# Editing a nanobody against the export chaperone SecB

The starting design was a nanobody modelled against the protein export chaperone SecB from Rhodobacterales, with all three binding loops touching the target. Residues are numbered sequentially along each chain, without an antibody numbering scheme.

Target: MQPDIQVAVSLDARKRPADHQYEVINKFKVTSKNKVNGDTLFLMELEYGGIFHVEGVADEQMHPFLLIECPRLLFPFIRRIISDVTRDGGFPPLNVDTVDFLALYRQELARRAAETQPAQVS

Starting design: QVQLQESGGGLVQAGGSLRVSCAASGRTKDILSMAWFRQAPGKEREFLAAMNGGGSTKYGDSVRGRFTISRDYAKNSVDLQLDGLRPEDTAVYYCAAGLRIRIGVRVEDYEYWGQGTQVTVSS

Computed backbone of the complex, before any changes:
């Protein structure tokens, strides 16, 4: 049986109080479902963060650096954790396909710009 | 550690224009995004426009094509040009600054807020 694997990725970055330091967080939500009946086999949520020392990046490049390049640097560790946790949970080790962070960034920017809703406090 | 002061609000006739400005002080080098919101009486706070440190901009649907966000480096301010004003644009306009960014704009990403400036559009 081959399960249906869905991976959702959410990225954010934050300036830390120390000079030149930024925190970048990758959030992954992995859902495995039975392809025939739709039952959830497992759900995994992972937040993996890194602290980056950033100098020499122009102001206009900082946004894509923090939301494309830094997430890309964190991905190998995330991929290993997902594989390890699924194996330890009694499932075949899940090797998540490489994420195209540039495509993700561009797609989300275009979607948000075109379909912005009034902001709400939740 | 960041303080924001709006200015430039006032009364204007429908179809008119107004420019509101937001001056930031304190640890402004830490700011990753600045944004403008508005709130009319009895309504939720509404996103209007945002600008990150590199000059990239985003606009809310209700104001696309009418409002323009810009940075004035001489005044160290982020301004919002309000063109084609309508009575339904009457609101308190708020400046916000955040030390966090993500893809998209959310009100919870902005830690610092100004006191607001009233914009009133008469018919």

The binder's CDR3 lay along a target strand, with Leu99 and Ile101 forming backbone hydrogen bonds to target Lys15 and Ala13. Ile101 also packed against the target's helical His63, Leu66 and Leu67. CDR1 formed salt bridges with target Lys15 and Asp19, while CDR2 met target Asp59 and His63.

All structures and binding outcomes were computed, and none was tested experimentally. Each mutant was built on and compared with the working design, the best binder up to that point.

## Threonine in place of Leu99

The threonine mutant was predicted to bind about as well as the starting design and was not kept. The backbone hydrogen bond to target Lys15, which needs no particular side chain, survived. The pose shifted, giving binder Arg102 a salt bridge to target Asp12 but taking Ile101 off target Leu66.

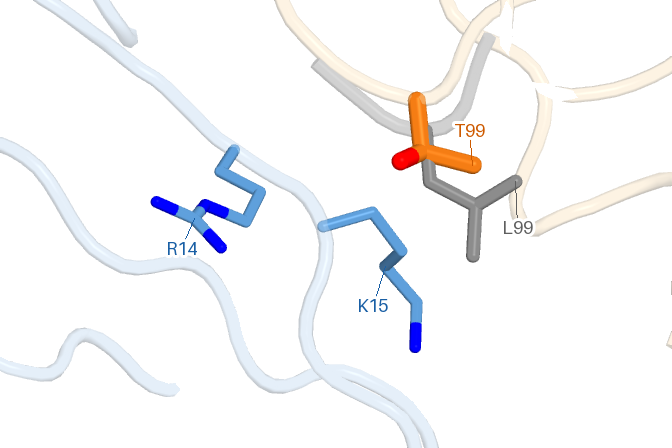
Threonine in place of Leu99 beside target Arg14 and Lys15, with the old side chain gray, the new one orange and target residues blue. Here and below, any dashes link polar atoms that lie close in one sampled model; the text goes by what most predictions agree on, which may be fewer bonds.

## Aspartate in place of Asn52, serine in place of Arg100

Predicted binding improved with this pair, which became the working design. In a shifted pose, Asp52 in CDR2 still packed on target His63, adding a hydrogen bond to it and a salt bridge to target Arg112. Arg100 had crowded the like-charged target Arg14, whereas serine only grazed that strand. Both edits plausibly suited this positively charged surface, though their shares were not separated here.

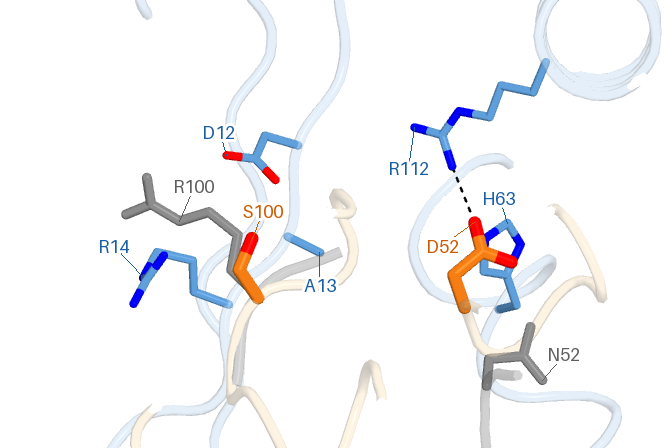
Asp52 and Ser100 with target Asp12, Ala13, Arg14, His63 and Arg112.

## Tyrosine in place of Ser100, phenylalanine in place of Ile101

These edits badly hurt predicted binding, and no reliable pose emerged. Ile101 had fitted between the target's strand and helix, where an aromatic ring may have been too large, although Tyr100 could also have contributed.

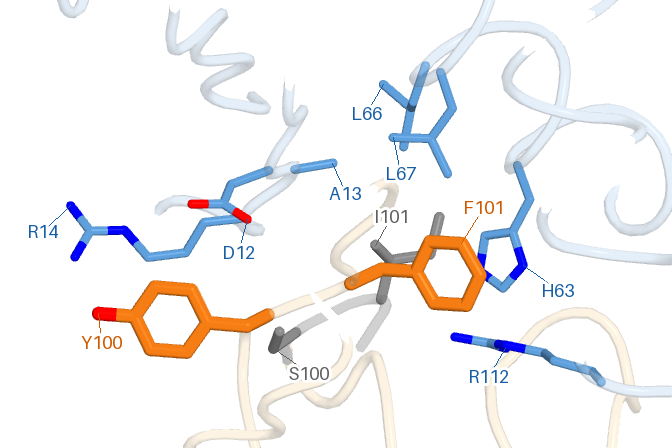
Tyr100 and Phe101 with target Ala13, Arg14, His63, Leu66 and Leu67.

## Tyrosine in place of Lys29, leucine in place of Ile101

This mutant was modelled as a much poorer binder. Tyr29 in CDR1 packed on target His20 but gave up lysine's bonds to target Val57 and Asp59. Leu101 kept the backbone bond to target Ala13 while losing its packing on Asp12 and Leu66. Either edit could have been responsible.

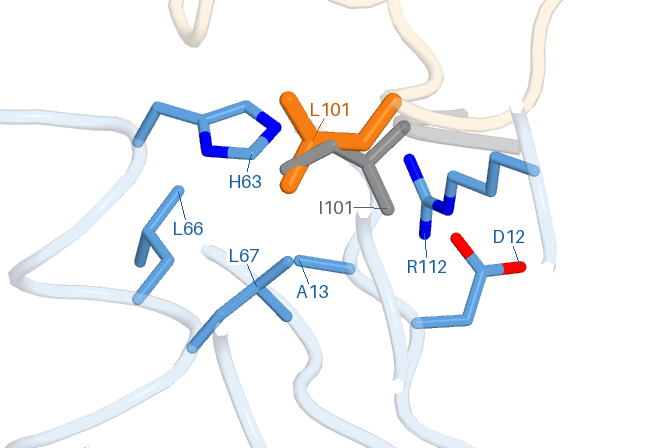
Leu101 with target Asp12, Ala13, His63, Leu66 and Leu67.

## Tryptophan in place of Asp30, asparagine in place of Gly53

Predicted binding deteriorated. Trp30 packed on target Lys15 and Pro17, and Asn53 on target His63, but Asp30's salt bridge to Lys15 disappeared. The added packing may not have repaid the lost charge pair.

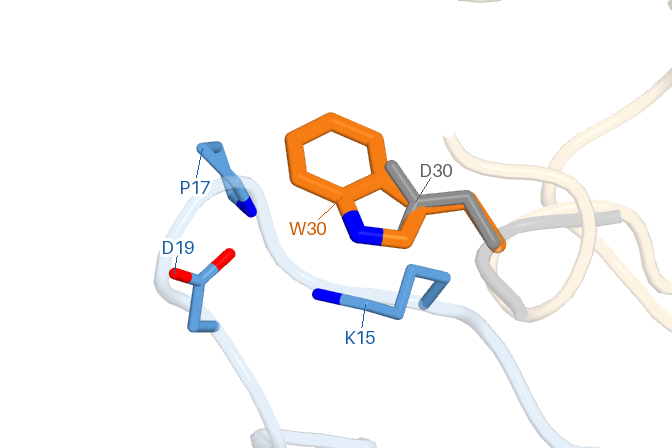
Trp30 with target Lys15, Pro17 and Asp19.

## Threonine in place of Leu99, on the Asp52 and Ser100 design

This time the edit severely hurt predicted binding, leaving no dependable pose. Leu99 now packed against target Lys15 besides bonding to its backbone. The shorter, polar threonine may have failed to supply packing that the starting pose had not needed.

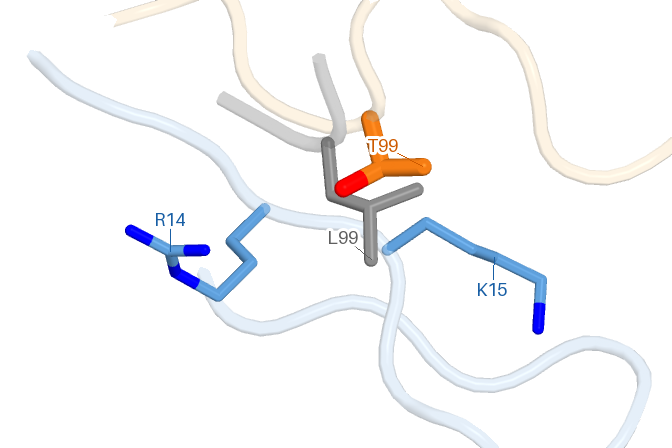
Threonine in place of Leu99 with target Arg14 and Lys15.

## Asparagine in place of Asp52, valine in place of Ile101

This mutant was predicted to match the working design and was set aside. Asn52 held on to target His63 but, being neutral, lost the salt bridge to target Arg112. Val101 kept all of isoleucine's contacts except target Leu66.

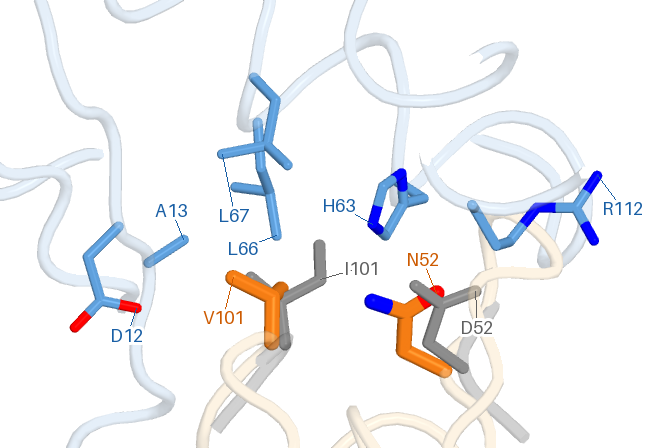
Asn52 and Val101 with target Ala13, His63, Leu66, Leu67 and Arg112.

## Isoleucine in place of Leu32, tryptophan in place of Tyr59

Predicted binding fell sharply, and the pose became uncertain. Leu32 had nestled among target Arg14, Lys15, Tyr22 and Leu66, a site that might resist isoleucine's different branching. Tyr59 had only brushed target Pro118, but its replacement could not be excluded as the cause.

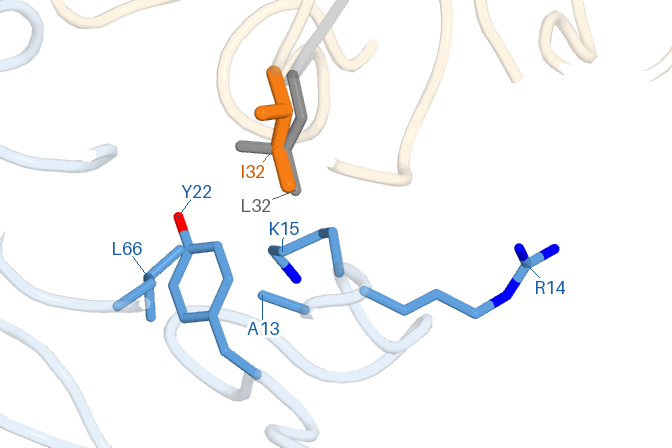
Ile32 with target Arg14, Lys15, Tyr22 and Leu66.

## Serine in place of Lys58

The edit was roughly neutral for predicted binding and was not retained. Lys58 in CDR2 had rested on target Thr116, while serine scarcely reached target Arg112 and Glu115. The pose shifted, and new backbone-mediated bonds to target His63 and Arg112 may have offset losses elsewhere.

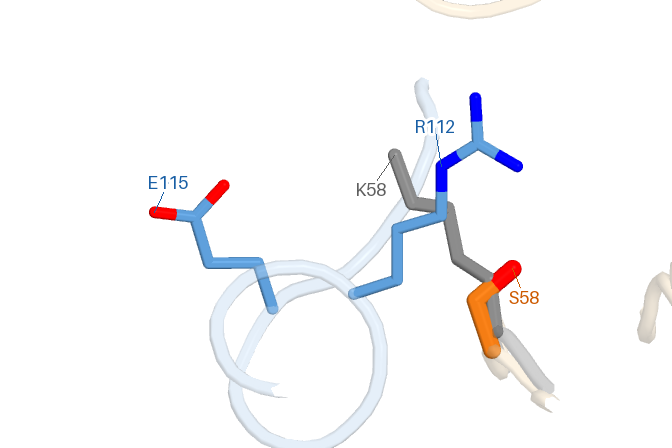
Ser58 with target Arg112 and Glu115, the old binder being laid onto the new pose.

## Serine in place of Lys29, tryptophan in place of Ile101

This mutant was computed to be a far weaker binder, without a credible pose. Serine could not reproduce lysine's salt bridge to target Asp59, and tryptophan probably overfilled the space beside target His63 and Leu67.

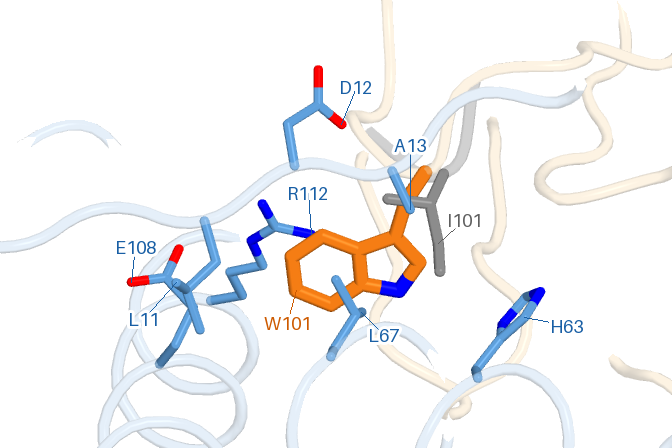
Trp101 with target Asp12, Ala13, His63, Leu67 and Arg112.

## Valine in place of Ile101

Predicted binding improved with valine alone, and this mutant became the working design. Val101 gave up target Leu66 but kept its packing on Asp12, Ala13, His63 and Leu67 and its backbone bond to Ala13. Binder Ser100 gained a hydrogen bond to target Asp12, so the smaller side chain may have let the loop settle against the strand. The earlier tie, when valine came with Asn52, implied that aspartate was preferable at 52.

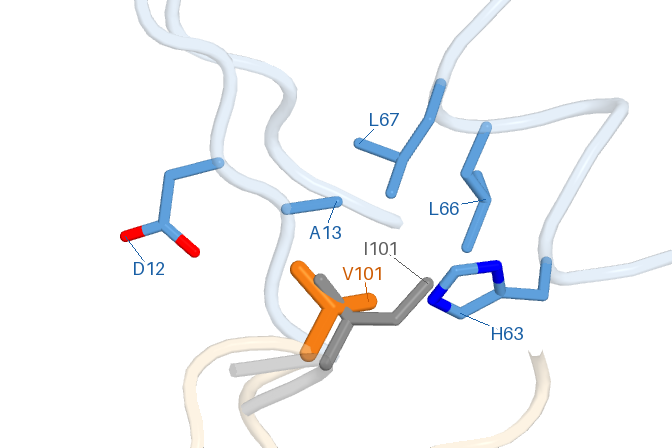
Val101 with target Asp12, Ala13, His63, Leu66 and Leu67.

## Serine in place of Lys29, valine in place of Met34

These edits helped predicted binding, and both entered the working design. Ser29 kept only the backbone-mediated bond to target Tyr22, dropping lysine's contacts with target Val57 and Asp59. Neither residue at 34 touched the target consistently. Elsewhere, binder Arg27 packed on target Asp19 and moved away from the like-charged Lys15, while Thr57 bonded to target Thr116. The edited residues' own contacts did not explain the gain.

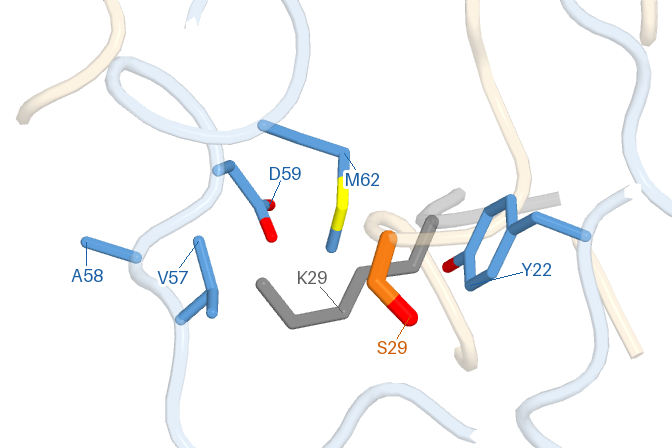
Ser29 with target Tyr22, Val57 and Asp59.

## Isoleucine in place of Thr28, phenylalanine in place of Tyr59

This mutant was modelled as a poorer binder. Both edits removed a hydroxyl, and Ile28 lost threonine's hydrogen bond to target Asp59, a plausible cost. Phe59 merely skimmed target Gln117, where tyrosine had made no lasting contact, and binder Thr57 lost its bond to target Thr116.

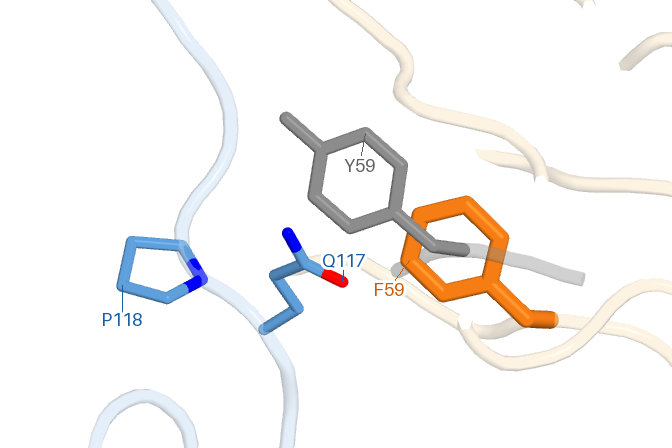
Phe59 with target Gln117 and Pro118.

## Tyrosine in place of Leu99, tyrosine in place of Val101

Predicted binding collapsed, and the binder could not be placed reliably. Both original residues had bonded to the target strand's backbone, at Lys15 and Ala13, and two large rings may have prevented that close approach.

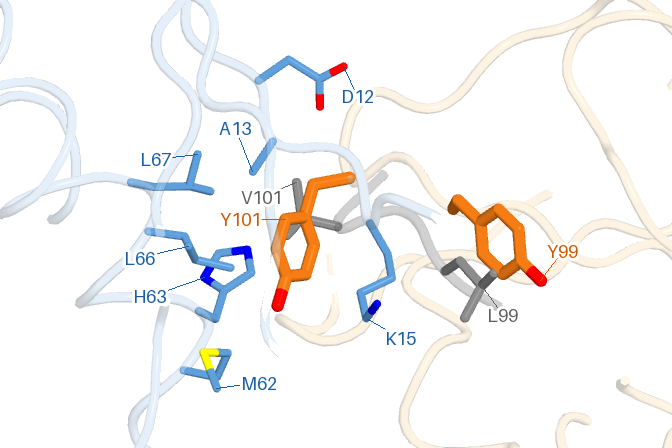
Tyr99 and Tyr101 with target Ala13, Lys15, His63 and Leu67.

## Leucine in place of Ser29, tyrosine in place of Gly54

The pair greatly hurt predicted binding and gave no trustworthy pose. The backbones of Ser29 and Gly54 had bonded to target Tyr22 and His63, respectively. Added bulk at either position could have disturbed that fit.

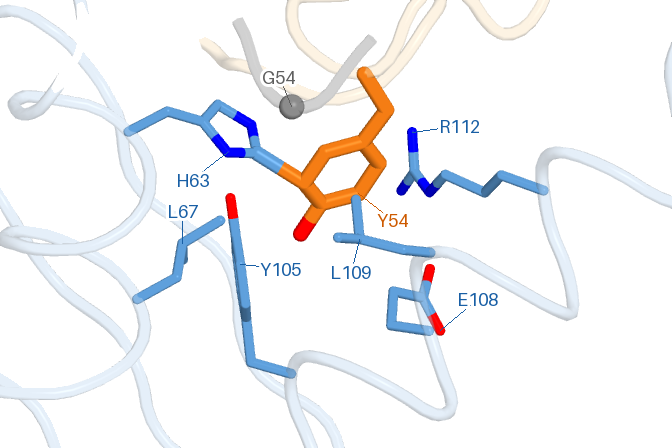
Tyr54 with target His63, Tyr105, Leu109 and Arg112.

## Tyrosine in place of Val101, alanine in place of Val107

This mutant was predicted to be a much weaker binder, again without a convincing pose. Val107 had made no persistent target contact, so a ring crowding target His63 and Leu67 from position 101 was the likelier cause.

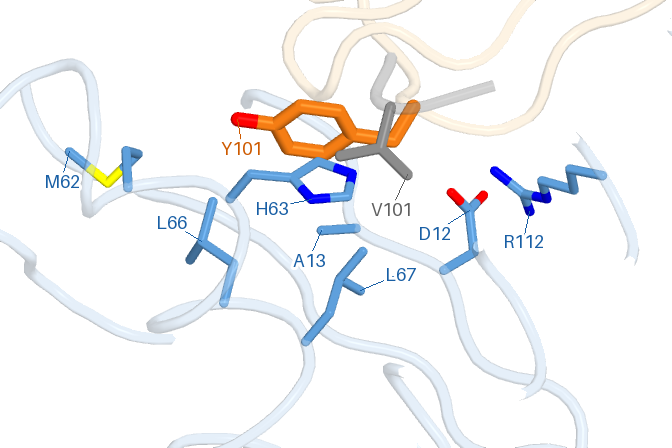
Tyr101 with target Ala13, His63, Leu66 and Leu67.

## Asparagine in place of Asp52, serine in place of Gly54

Predicted binding deteriorated steeply. Asn52 lost the salt bridge to target Arg112 and most of its contact with His63. Ser54 kept its backbone bond to target His63 and reached Tyr105, but binder Thr28 and Tyr73 let go of target Asp59. Even a small side chain at 54 may have displaced the binder, compounding the lost charge.

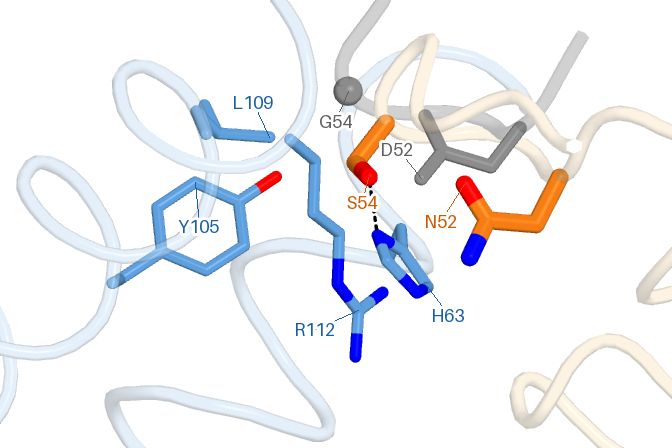
Asn52 and Ser54 with target His63, Tyr105 and Arg112.

## Histidine in place of Arg27, aspartate in place of Gly54

These edits strongly hurt predicted binding. His27 lost arginine's salt bridge and packing with target Asp19. Asp54 gave up the backbone bond to target His63 and pressed against His63 and Leu109, probably a poor setting for a charge.

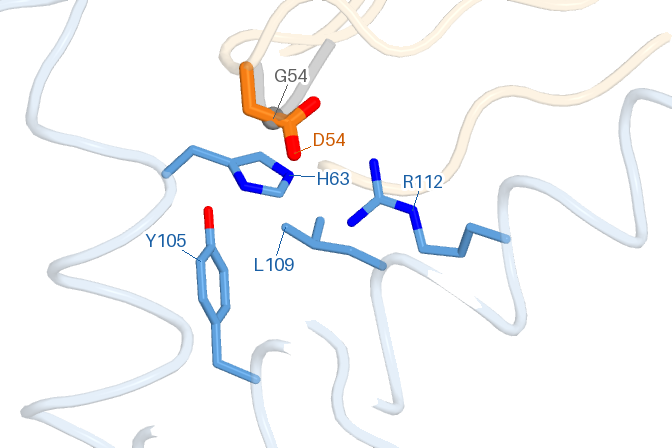
Asp54 with target His63, Tyr105, Leu109 and Arg112.

## The final design and the target's preferences

The best design carried Ser29, Val34, Asp52, Ser100 and Val101. It had a confidently modelled interface and was predicted to bind far better than the starting design.

Final design: QVQLQESGGGLVQAGGSLRVSCAASGRTSDILSVAWFRQAPGKEREFLAAMDGGGSTKYGDSVRGRFTISRDYAKNSVDLQLDGLRPEDTAVYYCAAGLSVRIGVRVEDYEYWGQGTQVTVSS

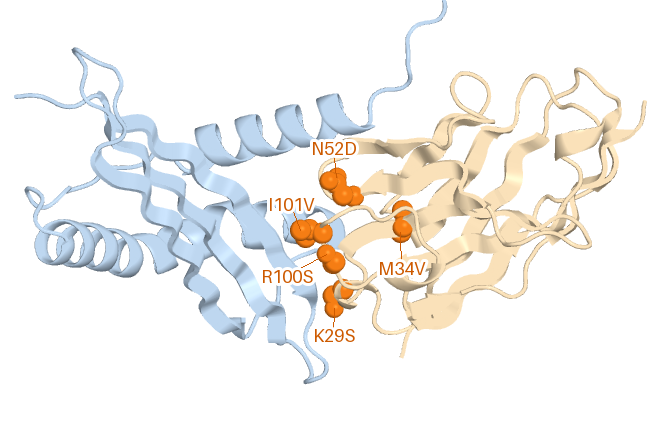
The final complex, with the target pale blue, the binder pale orange and side chains differing from the start as orange spheres.

The predictions favored a CDR3 paired with the target strand at Ala13 and Lys15, with leucine at binder position 99 and a compact valine at 101 against target His63 and Leu67. Binder Leu32 supplied further hydrophobic packing on target Tyr22 and Leu66. Around this core, the favored design matched charges: binder Arg27 with target Asp19, Asp30 with Lys15, Asp52 with Arg112, Arg102 with Asp12 and Glu111 with Arg14. It also kept Thr28's hydroxyl for target Asp59 and small residues at 29 and 100.

The predictions argued against aromatic rings at binder position 101, any of the tested replacements for Gly54 or Leu99, and a positive charge at 100 beside target Arg14. Most of these cautions came from paired edits, so they were less certain than the computed preference for valine at 101.